A binder for this site on a MaoC dehydratase-like protein from Actinoplanes faces a mixed chemical problem. Strands carrying both acidic and basic side chains lie beside a loop rich in tyrosine and glycine. Covering such a surface strips water from charges and backbone groups, which then need new partners.

The target sequence is: MTIDDKPPGAIRTFAEEDYRYGTGPLRIRIDRVLAGTPLQHDGDLWYEVEGVEVSDQGQVVGPRRATVRASRLPMIRRP

The binder is a 123-residue nanobody (VHH), with this starting sequence: QLQLVESGGGLVQAGGSLRLSCTASGFTYAMGWFRQGPGKEREFVASIRVNSGRTNYADSVKGRFTISRDNAKNTLYLQMNSLKSEDTAVYYCAAIRPGSIYNPFPPNGYDYWGKGTRVTVSS

Residues are numbered sequentially along each chain, not by an antibody scheme. All structures and outcomes here are computed, with a predicted interface rather than an assay deciding each verdict.

In the starting model, the binder's CDR2 region and nearby framework meet the target loop from Tyr19 to Pro25, along with target Glu53 and Val61. CDR3 lies against the target strand from Pro63 to Arg65, where binder Tyr102 makes backbone-to-backbone hydrogen bonds. Each mutant is built on the best design so far and compared with it.

If Arg49Val/Asn56Trp/Pro104Trp is applied to the binder, predicted binding falls sharply. Beforehand, binder Arg49 forms a salt bridge with target Glu53, Asn56 hydrogen-bonds to the backbone of target Tyr21, and Pro104 grazes target Arg65. The mutant cannot be placed reliably. Losing a charge pair and adding bulky rings could each hurt, but their effects cannot be separated.

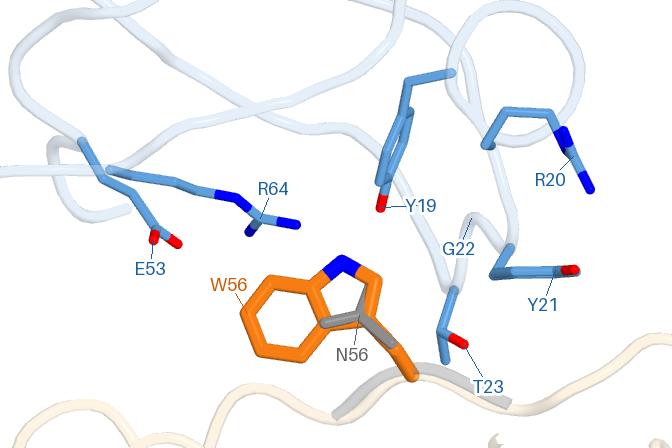
Asn56Trp overlaid on the earlier pose near target Tyr21 and Thr23, with the old side chain gray, the new one orange and target residues blue. In every panel, a dashed line is a polar contact in that particular model; the text goes by what most predictions agree on, which may be fewer bonds.

The Asn51Pro mutant is predicted to bind less well than the best design so far. Binder Asn51 hydrogen-bonds to the backbone of target Val61, whereas the proline version has no dependable docking geometry. Proline cannot donate that bond, but it also restricts the backbone, so the cost may lie in the shape of CDR2.

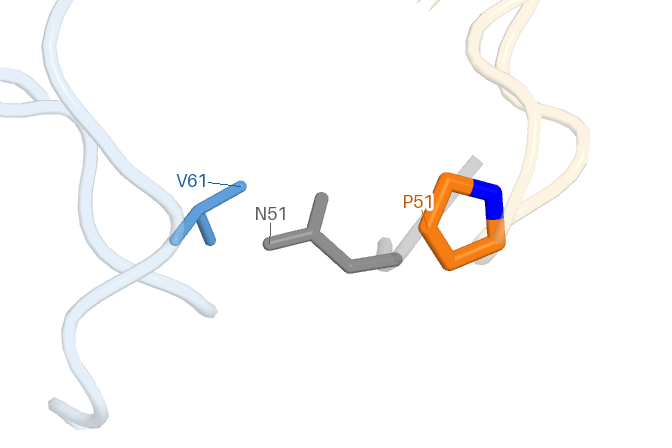
Asn51Pro beside target Val61.

For Asn103Leu, the predicted effect on binding is strongly unfavorable. Binder Asn103 rests against target Arg65, and with leucine the model no longer settles on a complex. The two side chains are similar in size, which suggests that the polar amide, or the loop conformation it supports, matters beside this charged residue.

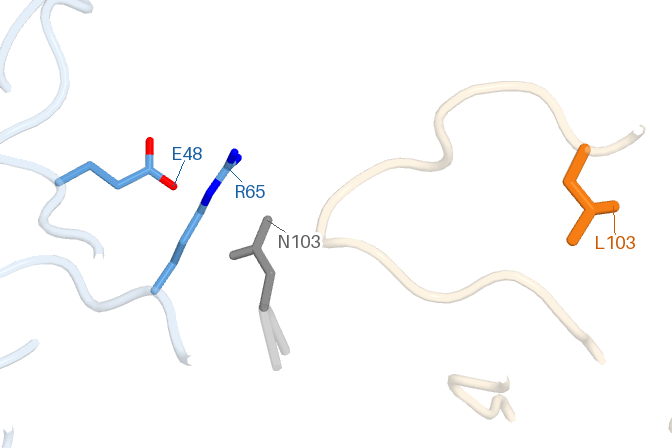
Asn103Leu overlaid on the earlier pose, with target Glu48 and Arg65.

With Arg49Gly/Ile101Lys/Phe105Pro, the binder is expected to hold the target far less tightly. Binder Ile101 originally lies against target Glu50, Pro63, Arg64 and Arg65, and Phe105 against target Arg20 and Tyr21. The new contacts are uncertain. Glycine removes the salt bridge to target Glu53, lysine brings positive charge toward the arginines, and proline constrains CDR3, so there are several possible causes.

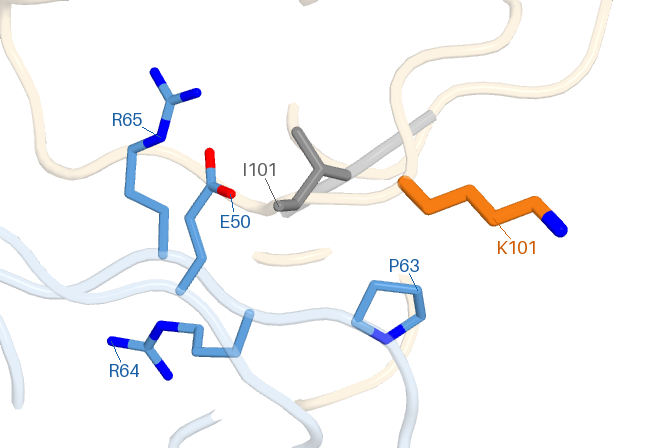
Ile101Lys among target Glu50, Pro63, Arg64 and Arg65.

If Tyr29Glu is introduced, predicted binding goes up. Neither side chain at this CDR1 position keeps a steady contact with the target, although binder Arg49 gains a hydrogen bond to the backbone of target Gly62. Contacts at position 29 do not explain the gain, which may be indirect. Glu29 is carried forward.

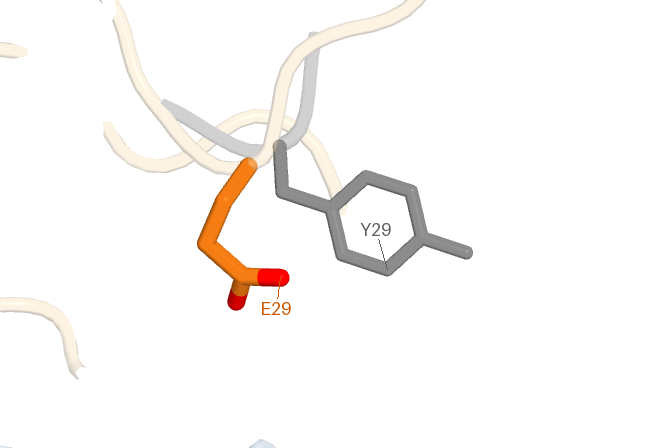
Tyr29Glu, with no target residue near enough to be drawn.

The Ser100Glu/Pro104Asp/Phe105Tyr mutant is judged far worse in predicted binding. Binder Ser100 has no stable partner, Pro104 only brushes target Arg65, and Phe105 leans on target Arg20 and Tyr21. Acids might seem suited to these arginines, yet no trustworthy pose emerges. One possibility is that the substitutions disturb the CDR3 shape needed for backbone pairing.

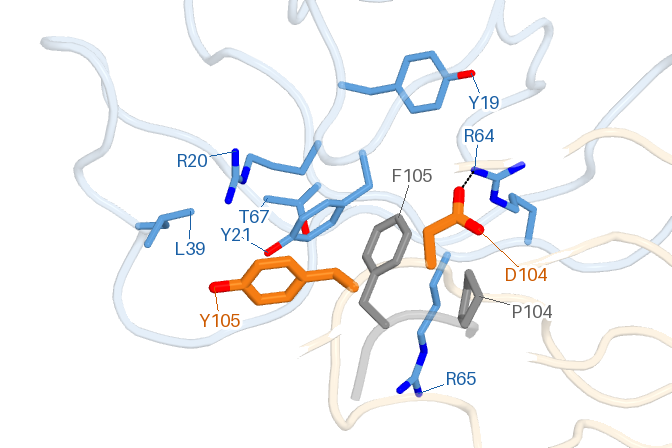
Phe105Tyr and Pro104Asp near target Arg20, Tyr21, Arg64 and Arg65.

For Thr55Ser, the prediction is essentially no effect on binding. Both residues hydrogen-bond to target Thr23 through the binder's backbone, so threonine's extra methyl group appears to contribute little. The best design so far keeps Thr55.

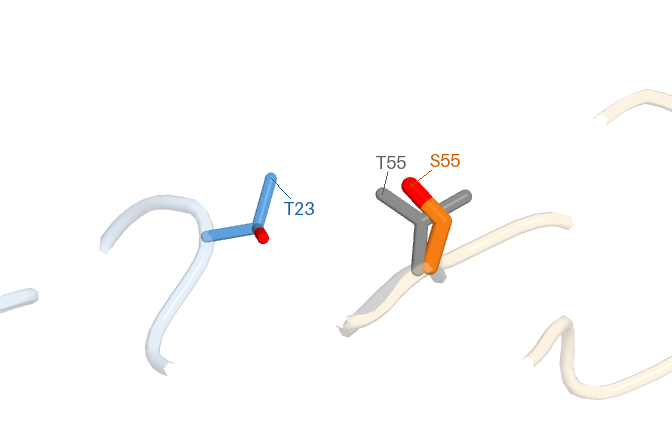
Thr55Ser beside target Thr23.

With Ser100Glu/Asn103Ser/Phe105Tyr, modelled binding is much weaker. The substitutions put a charge at binder position 100, shorten the residue touching target Arg65, and add a hydroxyl to the ring beside target Arg20 and Tyr21. The resulting complex is too uncertain to read. The loss fits the sensitivity seen with Asn103Leu, but Ser100Glu and Phe105Tyr also occur together in an earlier poor mutant.

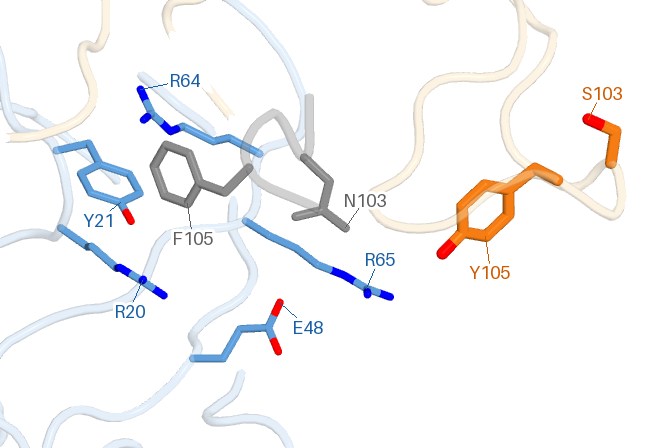
Phe105Tyr and Asn103Ser overlaid on the earlier pose, near target Arg20, Tyr21 and Arg65.

If Thr55Asp/Ile101Leu/Phe105Gly is applied, binding is predicted to rise. Binder Asp55 keeps the backbone hydrogen bond to target Thr23 and adds a side-chain bond, a natural role for a carboxylate beside a hydroxyl. Leu101 covers the same target residues as isoleucine. Gly105 gives up the aromatic packing and only skims target Tyr21.

Elsewhere, binder Pro104 now rests on target Arg64, while binder Asp59 loses contact with target Tyr21. Glycine may let CDR3 settle differently, but no single substitution can take the credit. All three are carried forward.

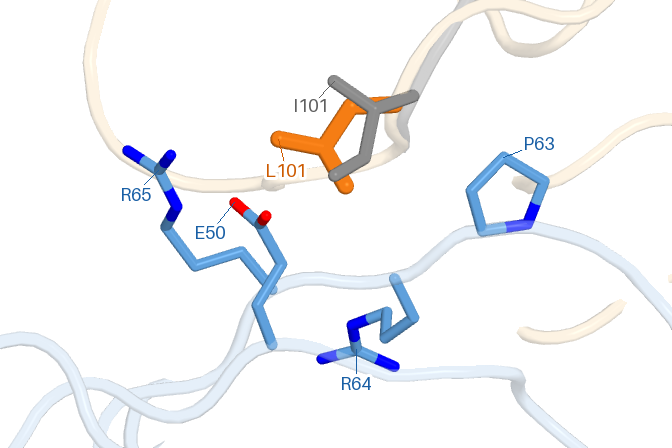
Ile101Leu against target Glu50, Pro63, Arg64 and Arg65.

The Arg54Asn/Asn56Phe/Ser100Met mutant is computed to bind far worse than the best design so far. Binder Arg54 forms a salt bridge with target Glu53 and hydrogen-bonds to target Tyr19 and the backbone of Thr23 and Pro25, whereas Asn54 has no lasting contact. Phe56 still touches target Tyr21 but loses the hydrogen bond to its backbone.

The pose also changes, and binder Met100 lies on the patch previously covered by Leu101. A new hydrophobic side chain may encourage a competing alignment, although the lost polar contacts could also contribute.

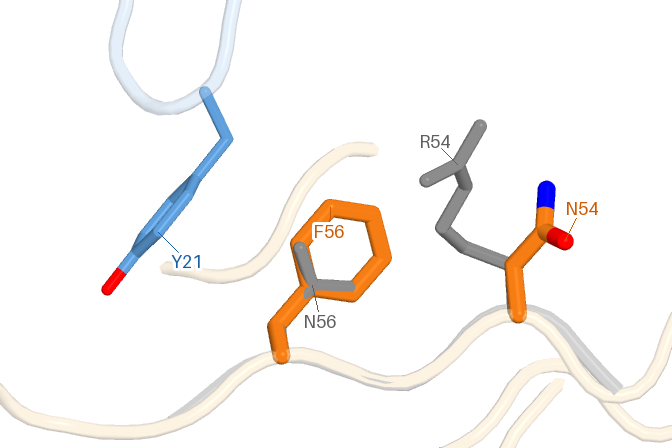
Arg54Asn and Asn56Phe near target Tyr21, with the old binder overlaid on the new pose.

For Arg49Ile, the computed effect on binding is unfavorable. Isoleucine still touches target Val61 but loses the salt bridge to Glu53, the packing on Gly62 and the hydrogen bond to the Pro63 backbone. Binder Asn51 also loses its bond to target Val61, and a new salt bridge between binder Asp59 and target Arg20 does not make up the difference. This single substitution suggests that position 49 needs arginine's reach and charged tip as well as its hydrocarbon stem.

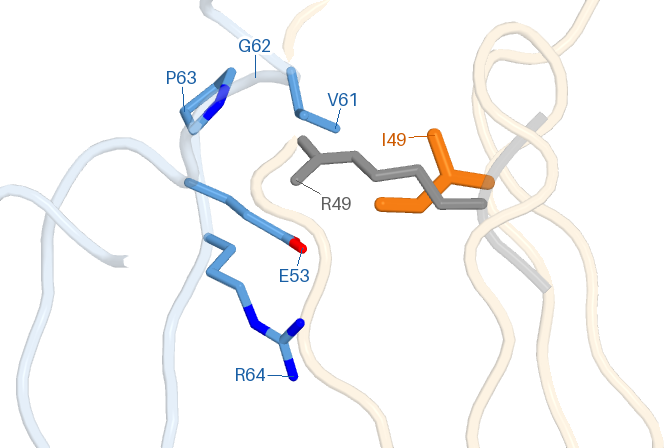
Arg49Ile near target Glu53, Val61, Gly62 and Pro63.

With Arg49Asp/Arg54Tyr/Asn103Gln, the binder is predicted to attach much less tightly. Both binder arginines that pair with target Glu53 are gone, and the amide beside target Arg65 is lengthened. No reliable arrangement is found. Asp49 would plausibly repel Glu53, though that effect is not isolated here.

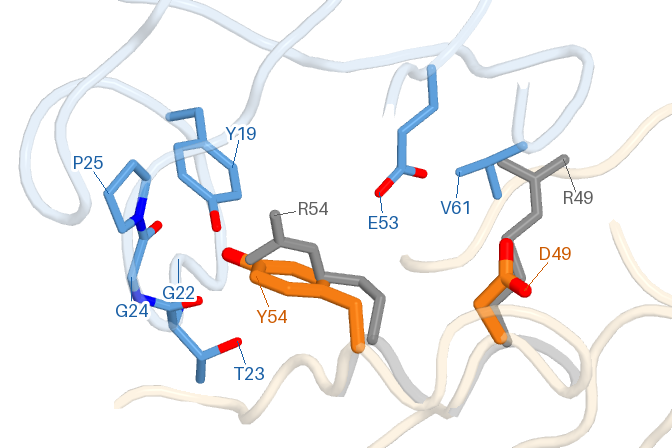
Arg54Tyr and Arg49Asp overlaid on the earlier pose, with target Tyr19, Thr23, Glu53 and Val61.

If Pro104Glu is introduced, predicted binding drops steeply. Proline packs against target Arg64, while glutamate forms a salt bridge with it and touches target Tyr21. Binder Asp55 gains packing on target Thr23, and binder Arg54 is no longer close to the like charge of Arg64, but binder Leu101 loses target Glu50.

These mostly attractive changes do not explain so large a loss. Proline's ring may hold CDR3 in a useful shape, and an exposed salt bridge often barely repays the cost of removing water from its charges.

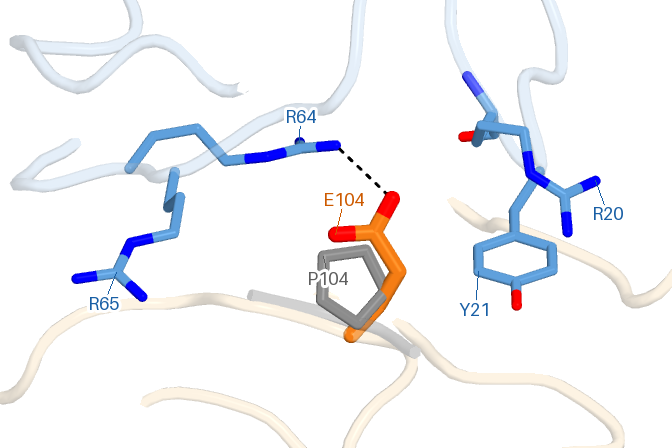
Pro104Glu among target Arg20, Tyr21, Arg64 and Arg65.

The Glu29Asp/Asn51His/Arg54Leu mutant is judged about equivalent in predicted binding. Binder Glu29, which by now grazes target Val61, gives way to an aspartate with no steady contact, and His51 loses the hydrogen bond to the Val61 backbone. Leu54 trades arginine's polar network for packing on Val61, while binder Arg49 gains packing on target Glu53.

The polar contacts of binder Asn51 and Arg54 are therefore replaceable in this combination. Hydrophobic contact and relief of repulsion from target Arg64 may offset their loss. These substitutions are not carried forward.

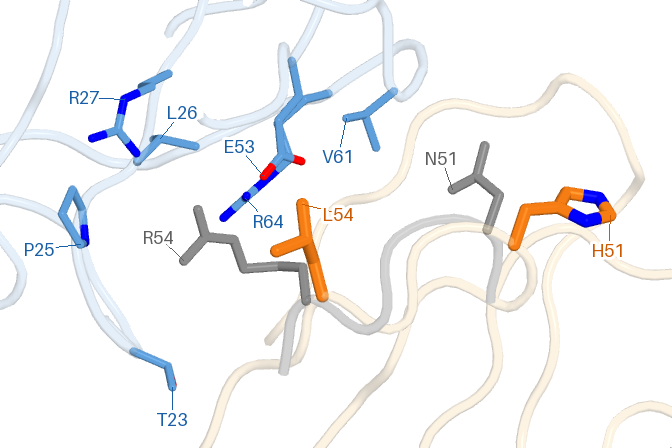
Arg54Leu and Asn51His near target Thr23, Pro25, Glu53, Val61 and Arg64.

For Arg49Leu/Asn51Pro/Ser100Asp, the binding prediction is very unfavorable. Leucine cannot reproduce the salt bridge to target Glu53, proline replaces the hydrogen-bond donor facing target Val61, and aspartate adds charge where serine lightly touches target Pro63. The model offers no firm placement. The result agrees with the earlier single substitutions at positions 49 and 51, leaving the share of Asp100 unknown.

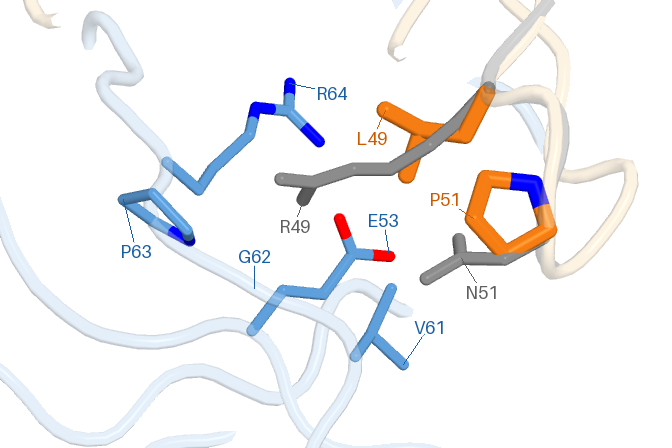
Arg49Leu and Asn51Pro overlaid on the earlier pose, beside target Glu53, Val61 and Pro63.

With Asp55Thr, the binder is expected to hold the target about as tightly. The side-chain hydrogen bond to target Thr23 disappears, while the backbone bond remains. This reversal suggests that the gain from Thr55Asp/Ile101Leu/Phe105Gly comes mainly from one or both CDR3 substitutions. Asp55 stays in place.

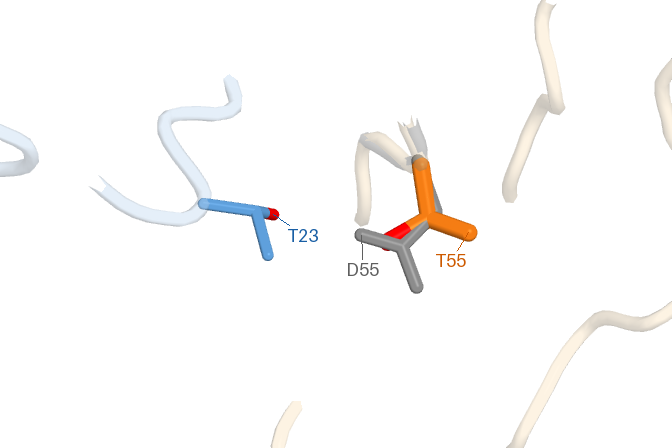
Asp55Thr beside target Thr23.

The best design overall carries Tyr29Glu/Thr55Asp/Ile101Leu/Phe105Gly. It ranks far above the start in predicted binding, and its interface is modelled with confidence.

Its sequence is: QLQLVESGGGLVQAGGSLRLSCTASGFTEAMGWFRQGPGKEREFVASIRVNSGRDNYADSVKGRFTISRDNAKNTLYLQMNSLKSEDTAVYYCAAIRPGSLYNPGPPNGYDYWGKGTRVTVSS

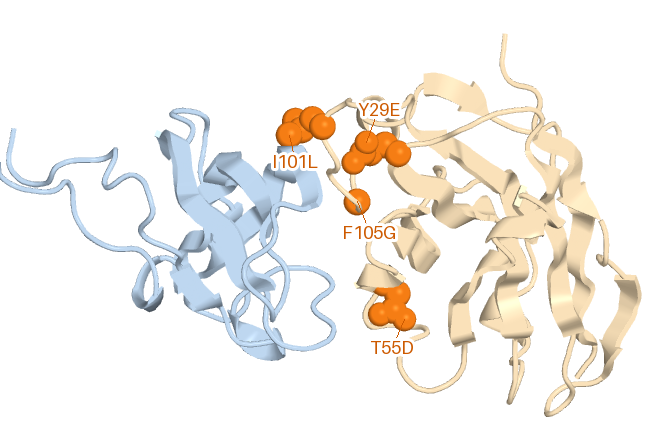
The final complex, with the target pale blue, the binder pale orange and side chains that differ from the start as orange spheres.

Against this target, the predictions favor arginine at binder position 49, where it reaches both target Glu53 and the strand from Val61 to Pro63. They also favor a CDR3 that pairs with the target backbone through Tyr102, with an aliphatic side chain at 101, asparagine at 103 and proline at 104. Leu101 with Gly105 is a favored combination, so no aromatic ring is needed at 105, and glutamate is preferred to tyrosine at 29.

Binder Phe44, Asn56, Tyr57 and Lys62 cover the target loop around Tyr21, though none is varied alone. Position 55 works through its backbone and accepts threonine, serine or aspartate, while 54 can be arginine or, in one combination, leucine. The predictions argue against removing the charge at 49, or placing proline at 51, leucine at 103 or glutamate at 104. Aromatic residues at 56 and larger ones at 100 are also suspect, although they appear only alongside other substitutions.